# Antibody Fv designs against an Lrp family transcriptional regulator

The target is a DNA-binding Lrp family transcriptional regulator from Rhodobacterales.

Target sequence (residues cited without a prefix): MATCVFIQIRCKPGTTYSVADQIALREIHSELYSTSGDFDLLMKLYIPKGEDVGVYINDHLLDIEGIERSLTTMTFKVF

Starting Fv (heavy chain H: and light chain L:, each numbered sequentially): VH: EVKLQESGPSLVKPSQTLSLTCSVTGDSISRRFWSWIRQFPGNRLEYMGFVYRREGTTYNPSLKSRISITRDTSKNQYYLDLNSVTTEDTAVYYCANTPRGYWGQGTTVTVSS VL: DIELTQSPATLSVTPGNSVSISCRASQSVTDSNGAVYRFWYQQKSHESPRLLIKYKNKRESGIPSRFSGSGSGTDFTLSINSVETEDLAVYFCQQVYAYIITFGGGTKLEIK

Backbone model:
């Protein structure tokens, strides 16, 4: 069963749409939204079965230019 | 499972418009890149363009004056219109979401008098 | 306009040997202003292309480990270690930069 995580992404000033486009071109996300507040994007992502969550995110997301920081929220149970 | 299926005429006369439909099941066309790609005799692939989410399309510059890609989210379909075709537009036409590796079966279109 | 030059056009190999297929982009691009993503596809006779290698040289799920991608700058390579008879196909490279998508001309892999 793939693991669902939510990732809040803070982008460098002026880079939010570029970051969003790079995520879109990779098609790794289930859902991606622009948001208000301390973060600029919210991403829903399914981690493939057998993958380490931290390694997967680092390899597939965090190399994108324009990402300043991110916060990953693990999920456990769907209601 | 995501599936894409092309449909449309197999024969089109020169100077007419080639119109194709891609029907998608298993995913929403409102959220991804949905592309048209064609393959000429001799295997060469050419990316034609895509439709993306809320806004706009991006077209191969060599086709920009004669191509239109549109969608109907209520039917979960997207479309190719290629105007003013010539025999050089004879190809197999694919719809695809290429970053995830989803391709239709392809449909052969011959442009001939 | 970016062109991809793919070589060789045809490659003949004995099963068990290894091969490499290369692509070269006509101009160098950086990913500082837009990502450069590179893909490799396999196409068997009468089939649609099958994704082998996706952005950042990641192997697609379900693709055998004998397939790998590499390269930097303008040049990138698909390697097939220990070719098997089922690898008979045409192989295509693809590049995406600034929403411009370009395919290489293809390499026909023949099995001796």
């Amino acid at each position: 069963m793939a693991t669902c995580v939510f990732i809040q992404i803070r982008c460098k000033p002026g880079t939010t749409y570029s970051v969003a486009d790079q995520i879109a071109l990779r098609e790794i996300h289930s859902e991606l939204y622009s948001t208000s507040g301390d973060f600029d994007l919210l991403m829903k992502l399914y981690i493939p079965k057998g993958e380490d969550v931290g390694v997967y995110i680092n390899d597939h997301l965090l190399d994108i230019e324009g990402i300043e920081r991110s916060l990953t929220t693990m999920t456990f149970k769907v209601f | 499972e995501v599936k894409l299926q092309e449909s449309g005429p197999s024969l089109v006369k020169p100077s007419q418009t080639l119109s194709l439909t891609c029907s998608v099941t298993g995913d929403s066309i409102s959220r991804r890149f949905w592309s048209w790609i064609r393959q000429f005799p001799g295997n060469r692939l050419e990316y034609m363009g895509f439709v993306y989410r809320r806004e706009g399309t991006t077209y191969n510059p060599s086709l920009k004056s004669r191509i239109s890609i549109t969608r109907d989210t209520s039917k979960n379909q997207y479309y190719l219109d290629l105007n003013s075709v010539t025999t050089e537009d004879t190809a197999v036409y694919y719809c695809a979401n290429t970053p995830r590796g989803y391709w239709g079966q392809g449909t052969t279109v011959t442009v001939s008098s | 306009d970016i062109e991809l030059t793919q070589s060789p056009a045809t490659l003949s190999v004995t099963p068990g040997n290894s091969v490499s297929i290369s692509c070269r982009a006509s101009q160098s691009v950086t990913d500082s202003n837009g990502a450069v993503y590179r893909f490799w596809y396999q196409q068997k006779s009468h089939e649609s292309p099958r994704l082998l290698i996706k952005y950042k040289n990641k192997r697609e799920s379900g693709i055998p480990s004998r397939f790998s991608g590499s390269g930097s700058g303008t040049d990138f390579t698909l390697s097939i270690n220990s070719v098997e008879t089922e690898d008979l196909a045409v192989y295509f490279c693809q590049q995406v930069y600034a929403y411009i998508i370009t395919f290489g001309g293809g390499t026909k892999l023949e099995i001796k």

All structures and effects on binding described here are computed predictions, not measurements.

## Design 1: H:p.Phe33Tyr, H:p.Arg53Pro

With these mutations in CDR-H1 and CDR-H2, predicted affinity is lower than for the starting Fv, which remains the template (the best design so far). Originally, H:Phe33 rests against Ala24 and Leu25 and forms a backbone hydrogen bond to Glu27, while H:Arg53 grazes His29 and Leu32. The variant has no reliable pose. The added hydroxyl may suit the nonpolar patch poorly, or proline may distort the loop.

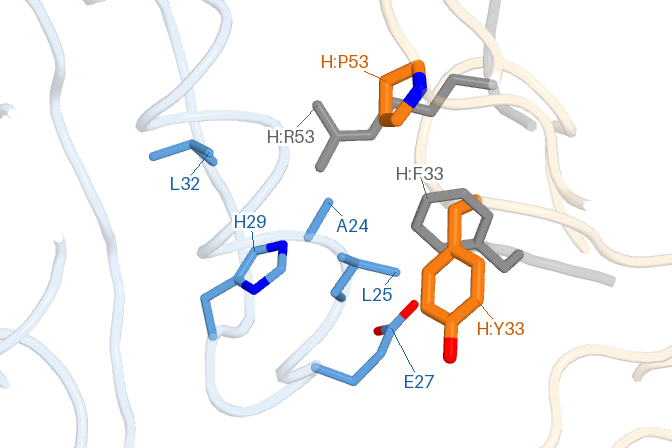
H:p.Phe33Tyr and H:p.Arg53Pro near Ala24, Leu25, Glu27, His29 and Leu32, with old side chains gray, new ones orange and target residues blue. Throughout, dashed lines are the polar contacts of just the one model drawn; a bond that most other predictions lack is treated as absent in the text.

## Design 2: H:p.Pro99Tyr, L:p.Tyr37Asp

This CDR-H3 and CDR-L1 pair comes out ahead in the prediction and becomes the template. The pose shifts, and H:Tyr99 lies against Leu25 and Arg26, whereas the proline contacted Glu27. L:Tyr37 formerly covered those two residues and hydrogen-bonded to Arg26; L:Asp37 instead forms a salt bridge with Arg26 and a hydrogen bond to Gln22, although it sits near the like-charged Asp63. The mutations may be complementary, one replacing the aromatic cover and the other adding a charge pair.

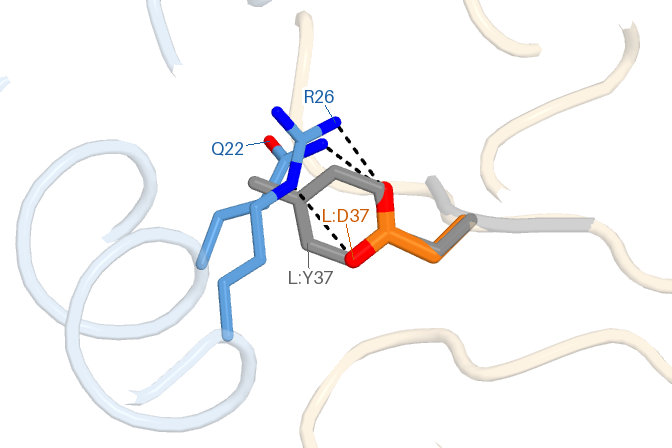
L:p.Tyr37Asp with Gln22 and Arg26, the earlier binder superposed on the new pose.

## Design 3: L:p.Asp37Tyr, L:p.Tyr99Leu

Restoring the CDR-L1 tyrosine while placing leucine in CDR-L3 is predicted to be severely damaging, and the template is kept. No dependable pose emerges. The mutations remove the carboxylate that pairs with Arg26 and the L:Tyr99 hydroxyl that bonds to Asp21, so the loss of either polar contact could be responsible.

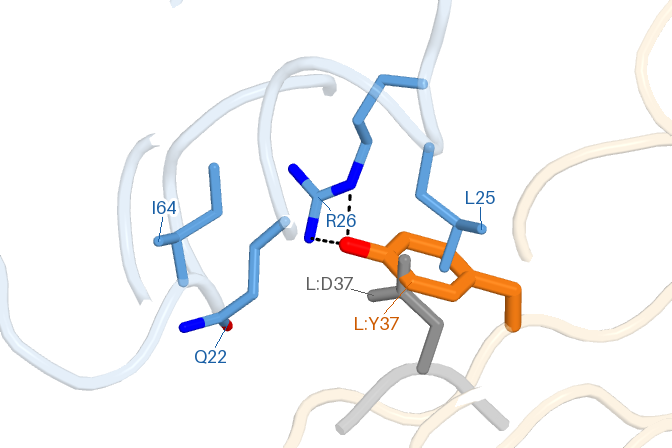
L:p.Asp37Tyr with Gln22, Leu25, Arg26 and Ile64.

## Design 4: H:p.Arg53Leu, L:p.Tyr55Lys, L:p.Tyr99Leu

When CDR-H2, CDR-L2 and CDR-L3 change together, the modelled interaction gets much weaker, and the design is dropped. In the template, H:Arg53 hydrogen-bonds to His29, L:Tyr55 lies against Arg26 and His60, and L:Tyr99 contacts Asp21 and Leu25. The variant cannot be placed with confidence. Leucine side chains cannot form hydrogen bonds, and a lysine near Arg26 may be repelled.

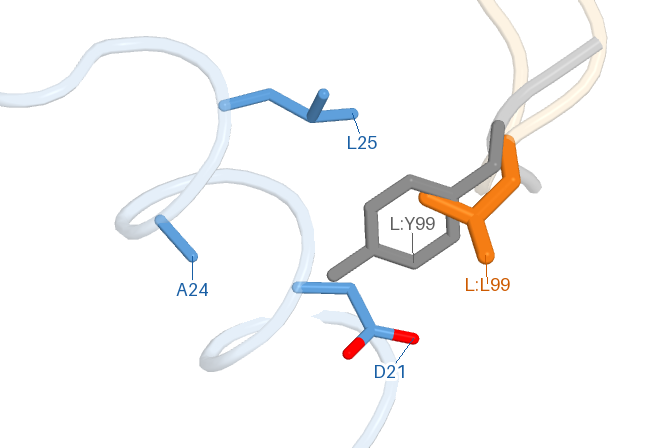
L:p.Tyr99Leu with Asp21, Ala24 and Leu25, the variant superposed on the template's pose.

## Design 5: L:p.Asp31Tyr, L:p.Arg38His, L:p.Tyr99Arg

These two CDR-L1 mutations and one in CDR-L3 come out far behind in the prediction and are not retained. In the template, L:Asp31 only brushes Glu65, L:Arg38 has no persistent target contact, and L:Tyr99 engages Asp21 and Leu25. Arginine could in principle pair with Asp21, but the pose is uncertain and the contacts do not identify a cause.

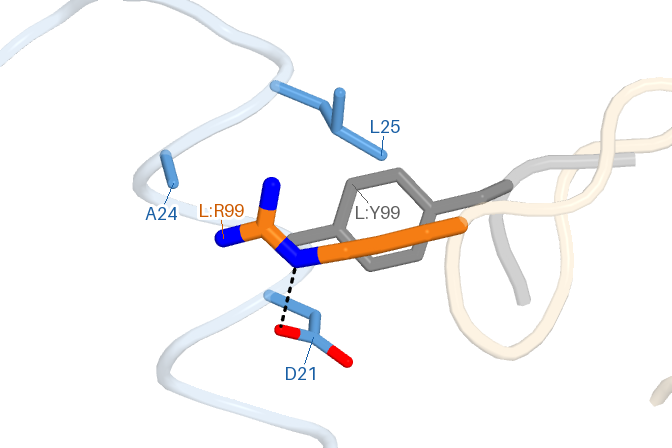
L:p.Tyr99Arg with Asp21, Ala24 and Leu25.

## Design 6: H:p.Tyr99Phe, H:p.Arg100Lys

For these neighboring CDR-H3 mutations, predicted affinity is much lower, leaving the template unchanged. H:Tyr99 normally covers Leu25 and Arg26, and H:Arg100 engages both the carboxylate and the backbone of Glu27. Although both substitutions are conservative, no credible pose results. Lysine keeps the charge but may not reproduce the guanidinium group's two-way contact, and the tyrosine hydroxyl may also matter.

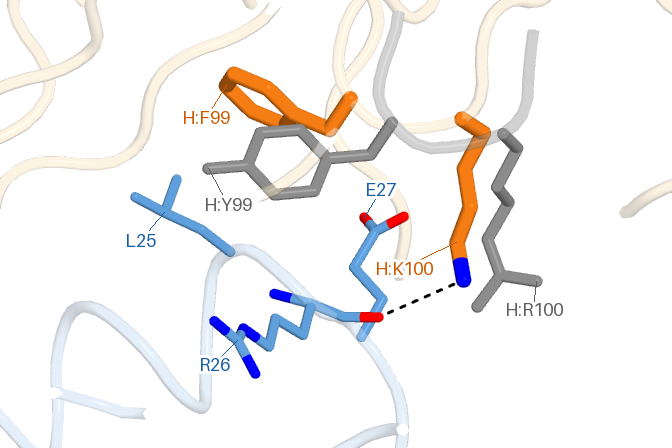
H:p.Tyr99Phe and H:p.Arg100Lys with Leu25, Arg26 and Glu27.

## Design 7: H:p.Arg53Thr, L:p.Lys54Leu, L:p.Tyr55Glu

This combination, spanning CDR-H2, the light-chain framework and CDR-L2, is predicted to be strongly damaging and is discarded. It replaces the arginine bonded to His29, a lysine that skims His60, and the ring lying against Arg26 and His60. The resulting pose is unreliable. Glutamate might attract Arg26, but it offers no aromatic surface and brings negative charge toward Asp59 and Asp63.

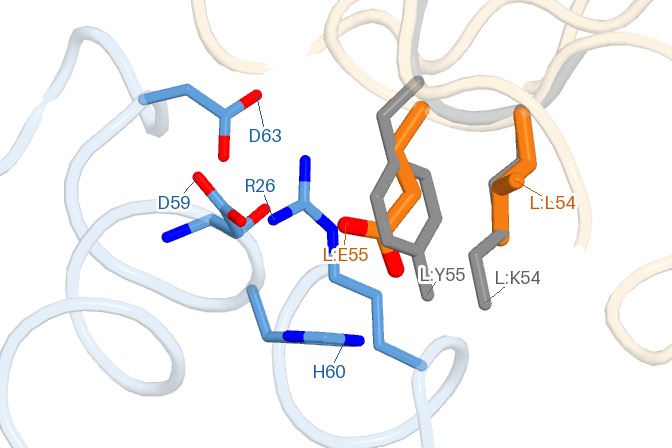
L:p.Lys54Leu and L:p.Tyr55Glu with Arg26, Asp59, His60 and Asp63, the variant superposed on the template's pose.

## Design 8: L:p.Gly34Asn, L:p.Tyr55Glu, L:p.Lys58His

With one CDR-L1 and two CDR-L2 mutations, the modelled interaction gets far weaker, so the template stands. L:Gly34 has only glancing contacts, whereas L:Lys58 forms a salt bridge with Asp59. The variant again lacks a trustworthy pose. All three designs that replace L:Tyr55 fare badly, suggesting that its ring matters, although none changes it alone.

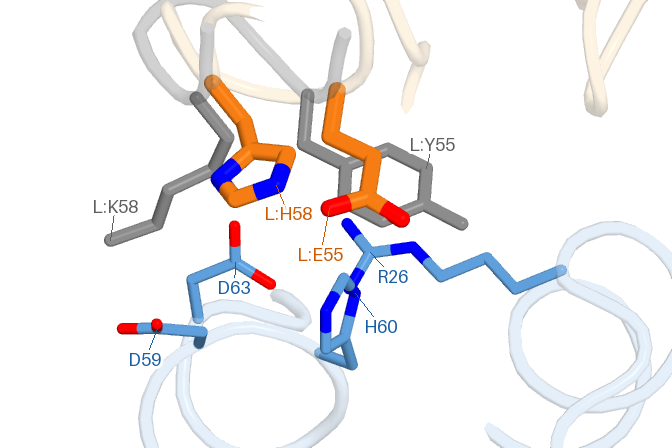
L:p.Tyr55Glu and L:p.Lys58His with Arg26, Asp59, His60 and Asp63.

## Design 9: H:p.Arg53Tyr, L:p.Gly34Val, L:p.Tyr99Arg

These mutations in CDR-H2, CDR-L1 and CDR-L3 are predicted to be tolerated, with no clear gain, and are not carried forward. L:Arg99 trades the tyrosine's hydrogen bond and Leu25 contact for a salt bridge with Asp21. H:Tyr53 loses the hydrogen bond to His29, while L:Val34 grazes Ser18 and the L:Ala35 backbone bonds to it. Gains and losses may cancel. Arginine at L:99 therefore seems insufficient to explain design 5.

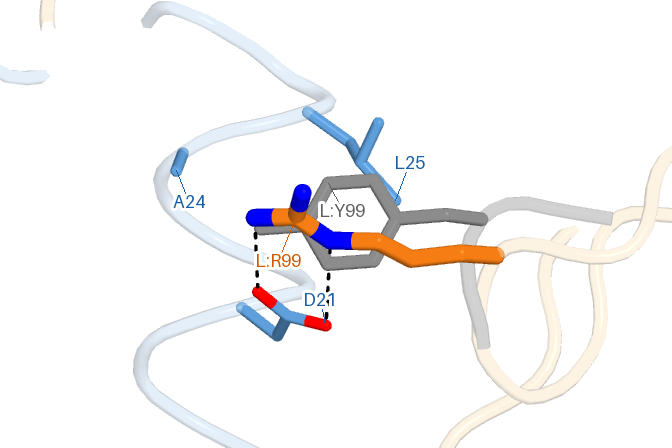
L:p.Tyr99Arg beside Asp21, Ala24 and Leu25.

## Design 10: L:p.Asn33His, L:p.Val36Tyr

After these two CDR-L1 mutations, predicted affinity is essentially unchanged, and the template is kept. L:His33, like the asparagine, scarcely reaches Thr15. L:Tyr36 loses the valine's backbone hydrogen bond to Gln22 and merely brushes that residue. In this setting the larger side chains find little to engage.

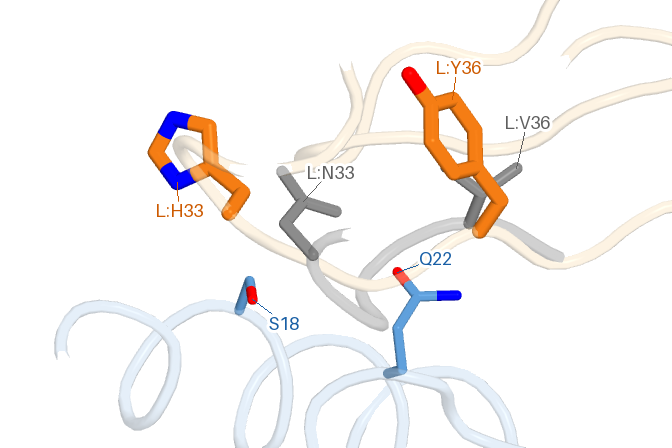
L:p.Asn33His and L:p.Val36Tyr with Ser18 and Gln22, the earlier binder superposed on the new pose.

## Design 11: L:p.Gly34Ser, L:p.Ala35Val, L:p.Tyr99His

This set of CDR-L1 and CDR-L3 mutations comes out behind in the prediction and is set aside. L:His99 preserves the tyrosine's contacts with Asp21 and Leu25, including the hydrogen bond. L:Val35 meets Gln22 more closely than alanine does, and L:Ser34, like glycine, stays peripheral. The contacts do not explain the decline.

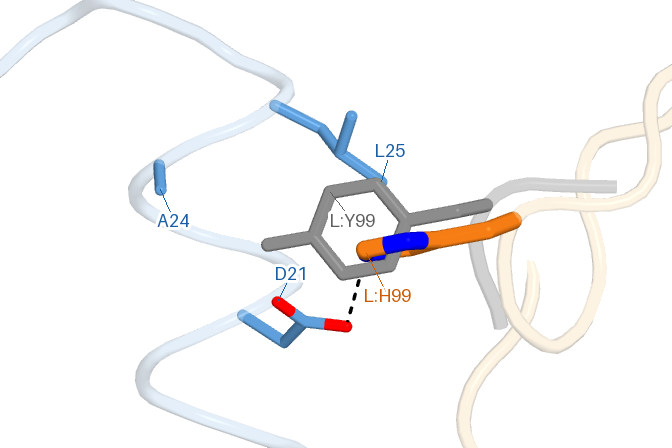
L:p.Tyr99His with Asp21, Ala24 and Leu25.

## Design 12: H:p.Phe33Ile, L:p.Ala35Pro, L:p.Tyr99Arg

Changing CDR-H1, CDR-L1 and CDR-L3 in this way is predicted to be advantageous, and the design becomes the template. L:Pro35 nestles against Ser18, Gln22 and Ile64, where alanine made little contact, and may also stiffen the loop. L:Arg99 again pairs with Asp21. H:Ile33 keeps the Leu25 contact and the backbone bond to Glu27, though it no longer packs against Glu27. Nearby, H:Tyr52 gains packing and a hydrogen bond with Ala24. No single mutation can be credited.

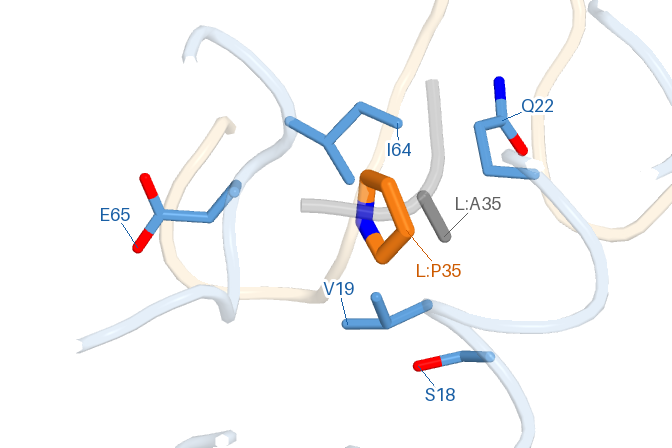
L:p.Ala35Pro with Ser18, Val19, Gln22, Ile64 and Glu65.

## Design 13: H:p.Arg32Asn, L:p.Arg99Ser

With these arginines replaced in CDR-H1 and CDR-L3, predicted affinity is lower, and the template is retained. H:Asn32 still contacts Glu27 and forms a backbone hydrogen bond, but loses the salt bridge. L:Ser99 no longer reaches Asp21 and only grazes Leu25. Removing two charge pairs with this acidic surface plausibly accounts for the result.

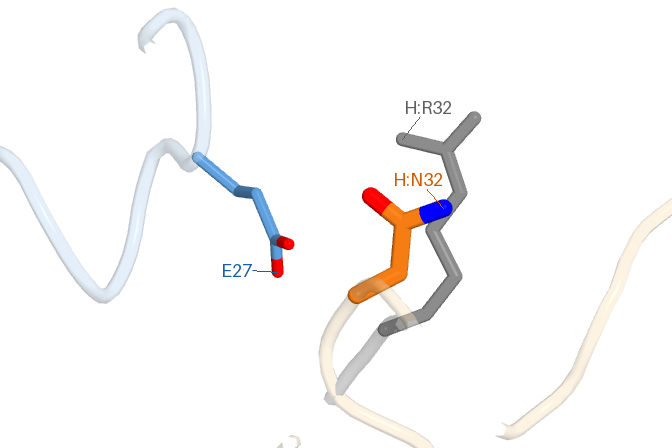
H:p.Arg32Asn with Glu27.

## Design 14: H:p.Tyr52Met, H:p.Gly56Asp, L:p.Gly34Val

With two mutations in CDR-H2 and one in CDR-L1, the modelled interaction gets stronger, and all three enter the template. H:Met52 stays against Ala24 but lacks the tyrosine's hydrogen bond to its backbone. H:Asp56 makes no steady contact, and L:Val34, like glycine, only skims Glu65. The benefit may be indirect: H:Ile33, H:Asn97 and H:Arg100 all gain contacts with Glu27, and L:Asp37 is no longer close to Asp63.

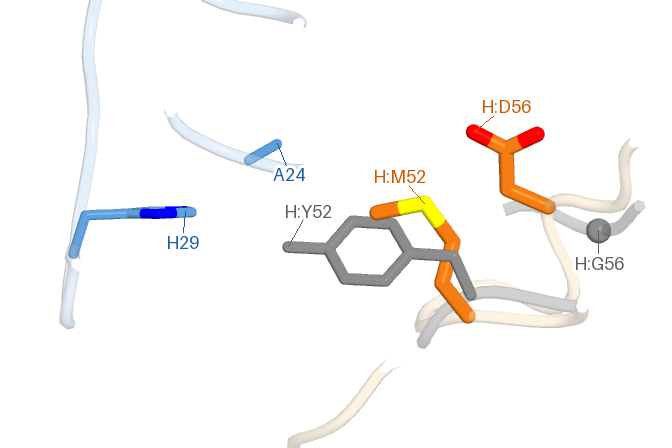
H:p.Tyr52Met and H:p.Gly56Asp with Ala24 and His29.

## Design 15: L:p.Val34Arg, L:p.Val36Tyr, L:p.Lys58Tyr

For these CDR-L1 and CDR-L2 mutations, predicted affinity is higher, and the design replaces the template. L:Tyr36 gives up the valine's backbone bond to Glu65 but lies along Asp21, Gln22 and Leu25, hydrogen-bonding to Asp21. It makes none of these close contacts in design 10, so its fit appears to depend on surrounding residues. L:Arg34 rests against Glu65, L:Tyr58 exchanges the Asp59 salt bridge for packing against Asp59 and His60, and L:Tyr55 gains a hydrogen bond to His60. These gains apparently outweigh the loss of the salt bridge between H:Arg32 and Glu27 and the approach of L:Lys56 to the like-charged Arg26.

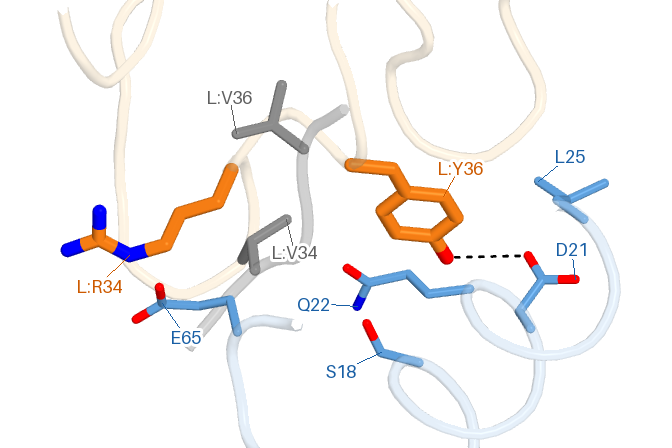
L:p.Val34Arg and L:p.Val36Tyr with Ser18, Asp21, Gln22, Leu25 and Glu65.

## Design 16: L:p.Tyr36Val, L:p.Tyr58Lys, L:p.Arg99Tyr

Reverting one position in each light-chain CDR comes out far behind in the prediction, and the template stays. L:Lys58 recovers its salt bridge with Asp59, and L:Tyr99 its contacts with Asp21 and Leu25. However, L:Val36 hardly reaches Gln22, the Asp21 salt bridge disappears, and both L:58 packing and the L:Tyr55 hydrogen bond at His60 are lost. The newer contacts seem collectively more valuable than the restored ones.

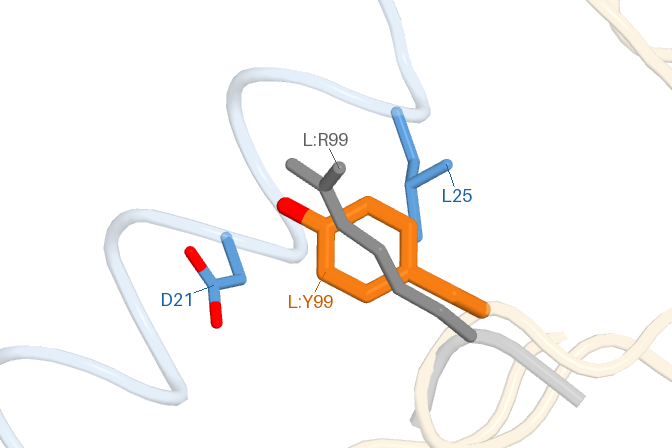
L:p.Arg99Tyr with Asp21 and Leu25.

## Design 17: H:p.Tyr99Phe, L:p.Tyr36Ala

Replacing these tyrosines in CDR-H3 and CDR-L1 is predicted to be damaging, and neither mutation is kept. H:Phe99 retains Leu25 but loses Arg26. L:Ala36 forms a backbone hydrogen bond to Glu65 in place of the ring's contacts with Asp21, Gln22 and Leu25. Both changes reduce coverage of the same target helix, and either could contribute.

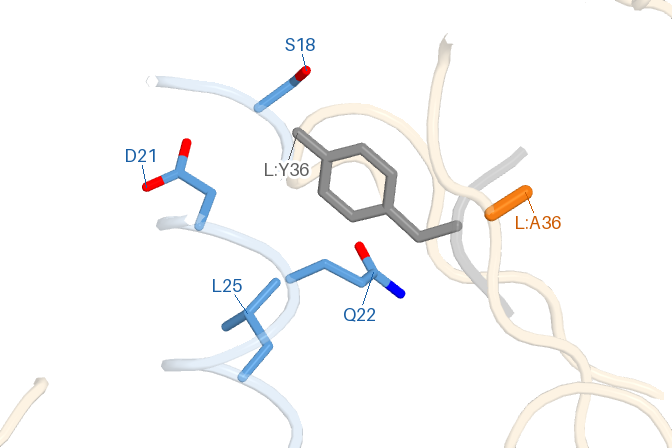
L:p.Tyr36Ala with Ser18, Asp21, Gln22 and Leu25.

## Final design and interface preferences

Design 15 is the best overall, with a confidently modelled interface and much higher predicted affinity than the starting Fv. It accumulates the mutations of designs 2, 12, 14 and 15.

Final sequence: VH: EVKLQESGPSLVKPSQTLSLTCSVTGDSISRRIWSWIRQFPGNRLEYMGFVMRREDTTYNPSLKSRISITRDTSKNQYYLDLNSVTTEDTAVYYCANTYRGYWGQGTTVTVSS VL: DIELTQSPATLSVTPGNSVSISCRASQSVTDSNRPYDRFWYQQKSHESPRLLIKYKNYRESGIPSRFSGSGSGTDFTLSINSVETEDLAVYFCQQVYARIITFGGGTKLEIK

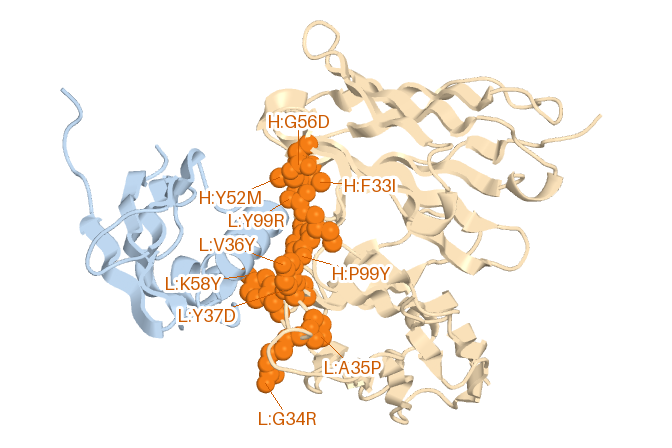
The final complex, with the target pale blue, the binder pale orange and side chains that differ from the start shown as orange spheres.

Because every design combines mutations, preferences at single positions remain inferences. The predictions favor nonpolar and aromatic cover for the target's Leu25, supplied by H:Ile33, H:Phe50, H:Tyr99 and L:Tyr36. The charged residues around it favor complementary partners: Asp21 takes L:Arg99 and a hydrogen bond from L:Tyr36, Arg26 takes L:Asp37, and Glu27 takes H:Arg100, supported by H:Asn97, H:Arg32 and the H:Ile33 backbone. On the second helix, tyrosines at L:55 and L:58 suit His60, with L:Tyr58 also covering Asp59.

The predictions disfavor combinations that put a charged residue at L:55, leucine or serine at L:99, phenylalanine at H:99 or lysine at H:100, or that shrink L:Tyr36 once it is seated. Overall, they favor tyrosine rings laid against the two helices, with charge pairs maintained at Asp21, Arg26 and Glu27.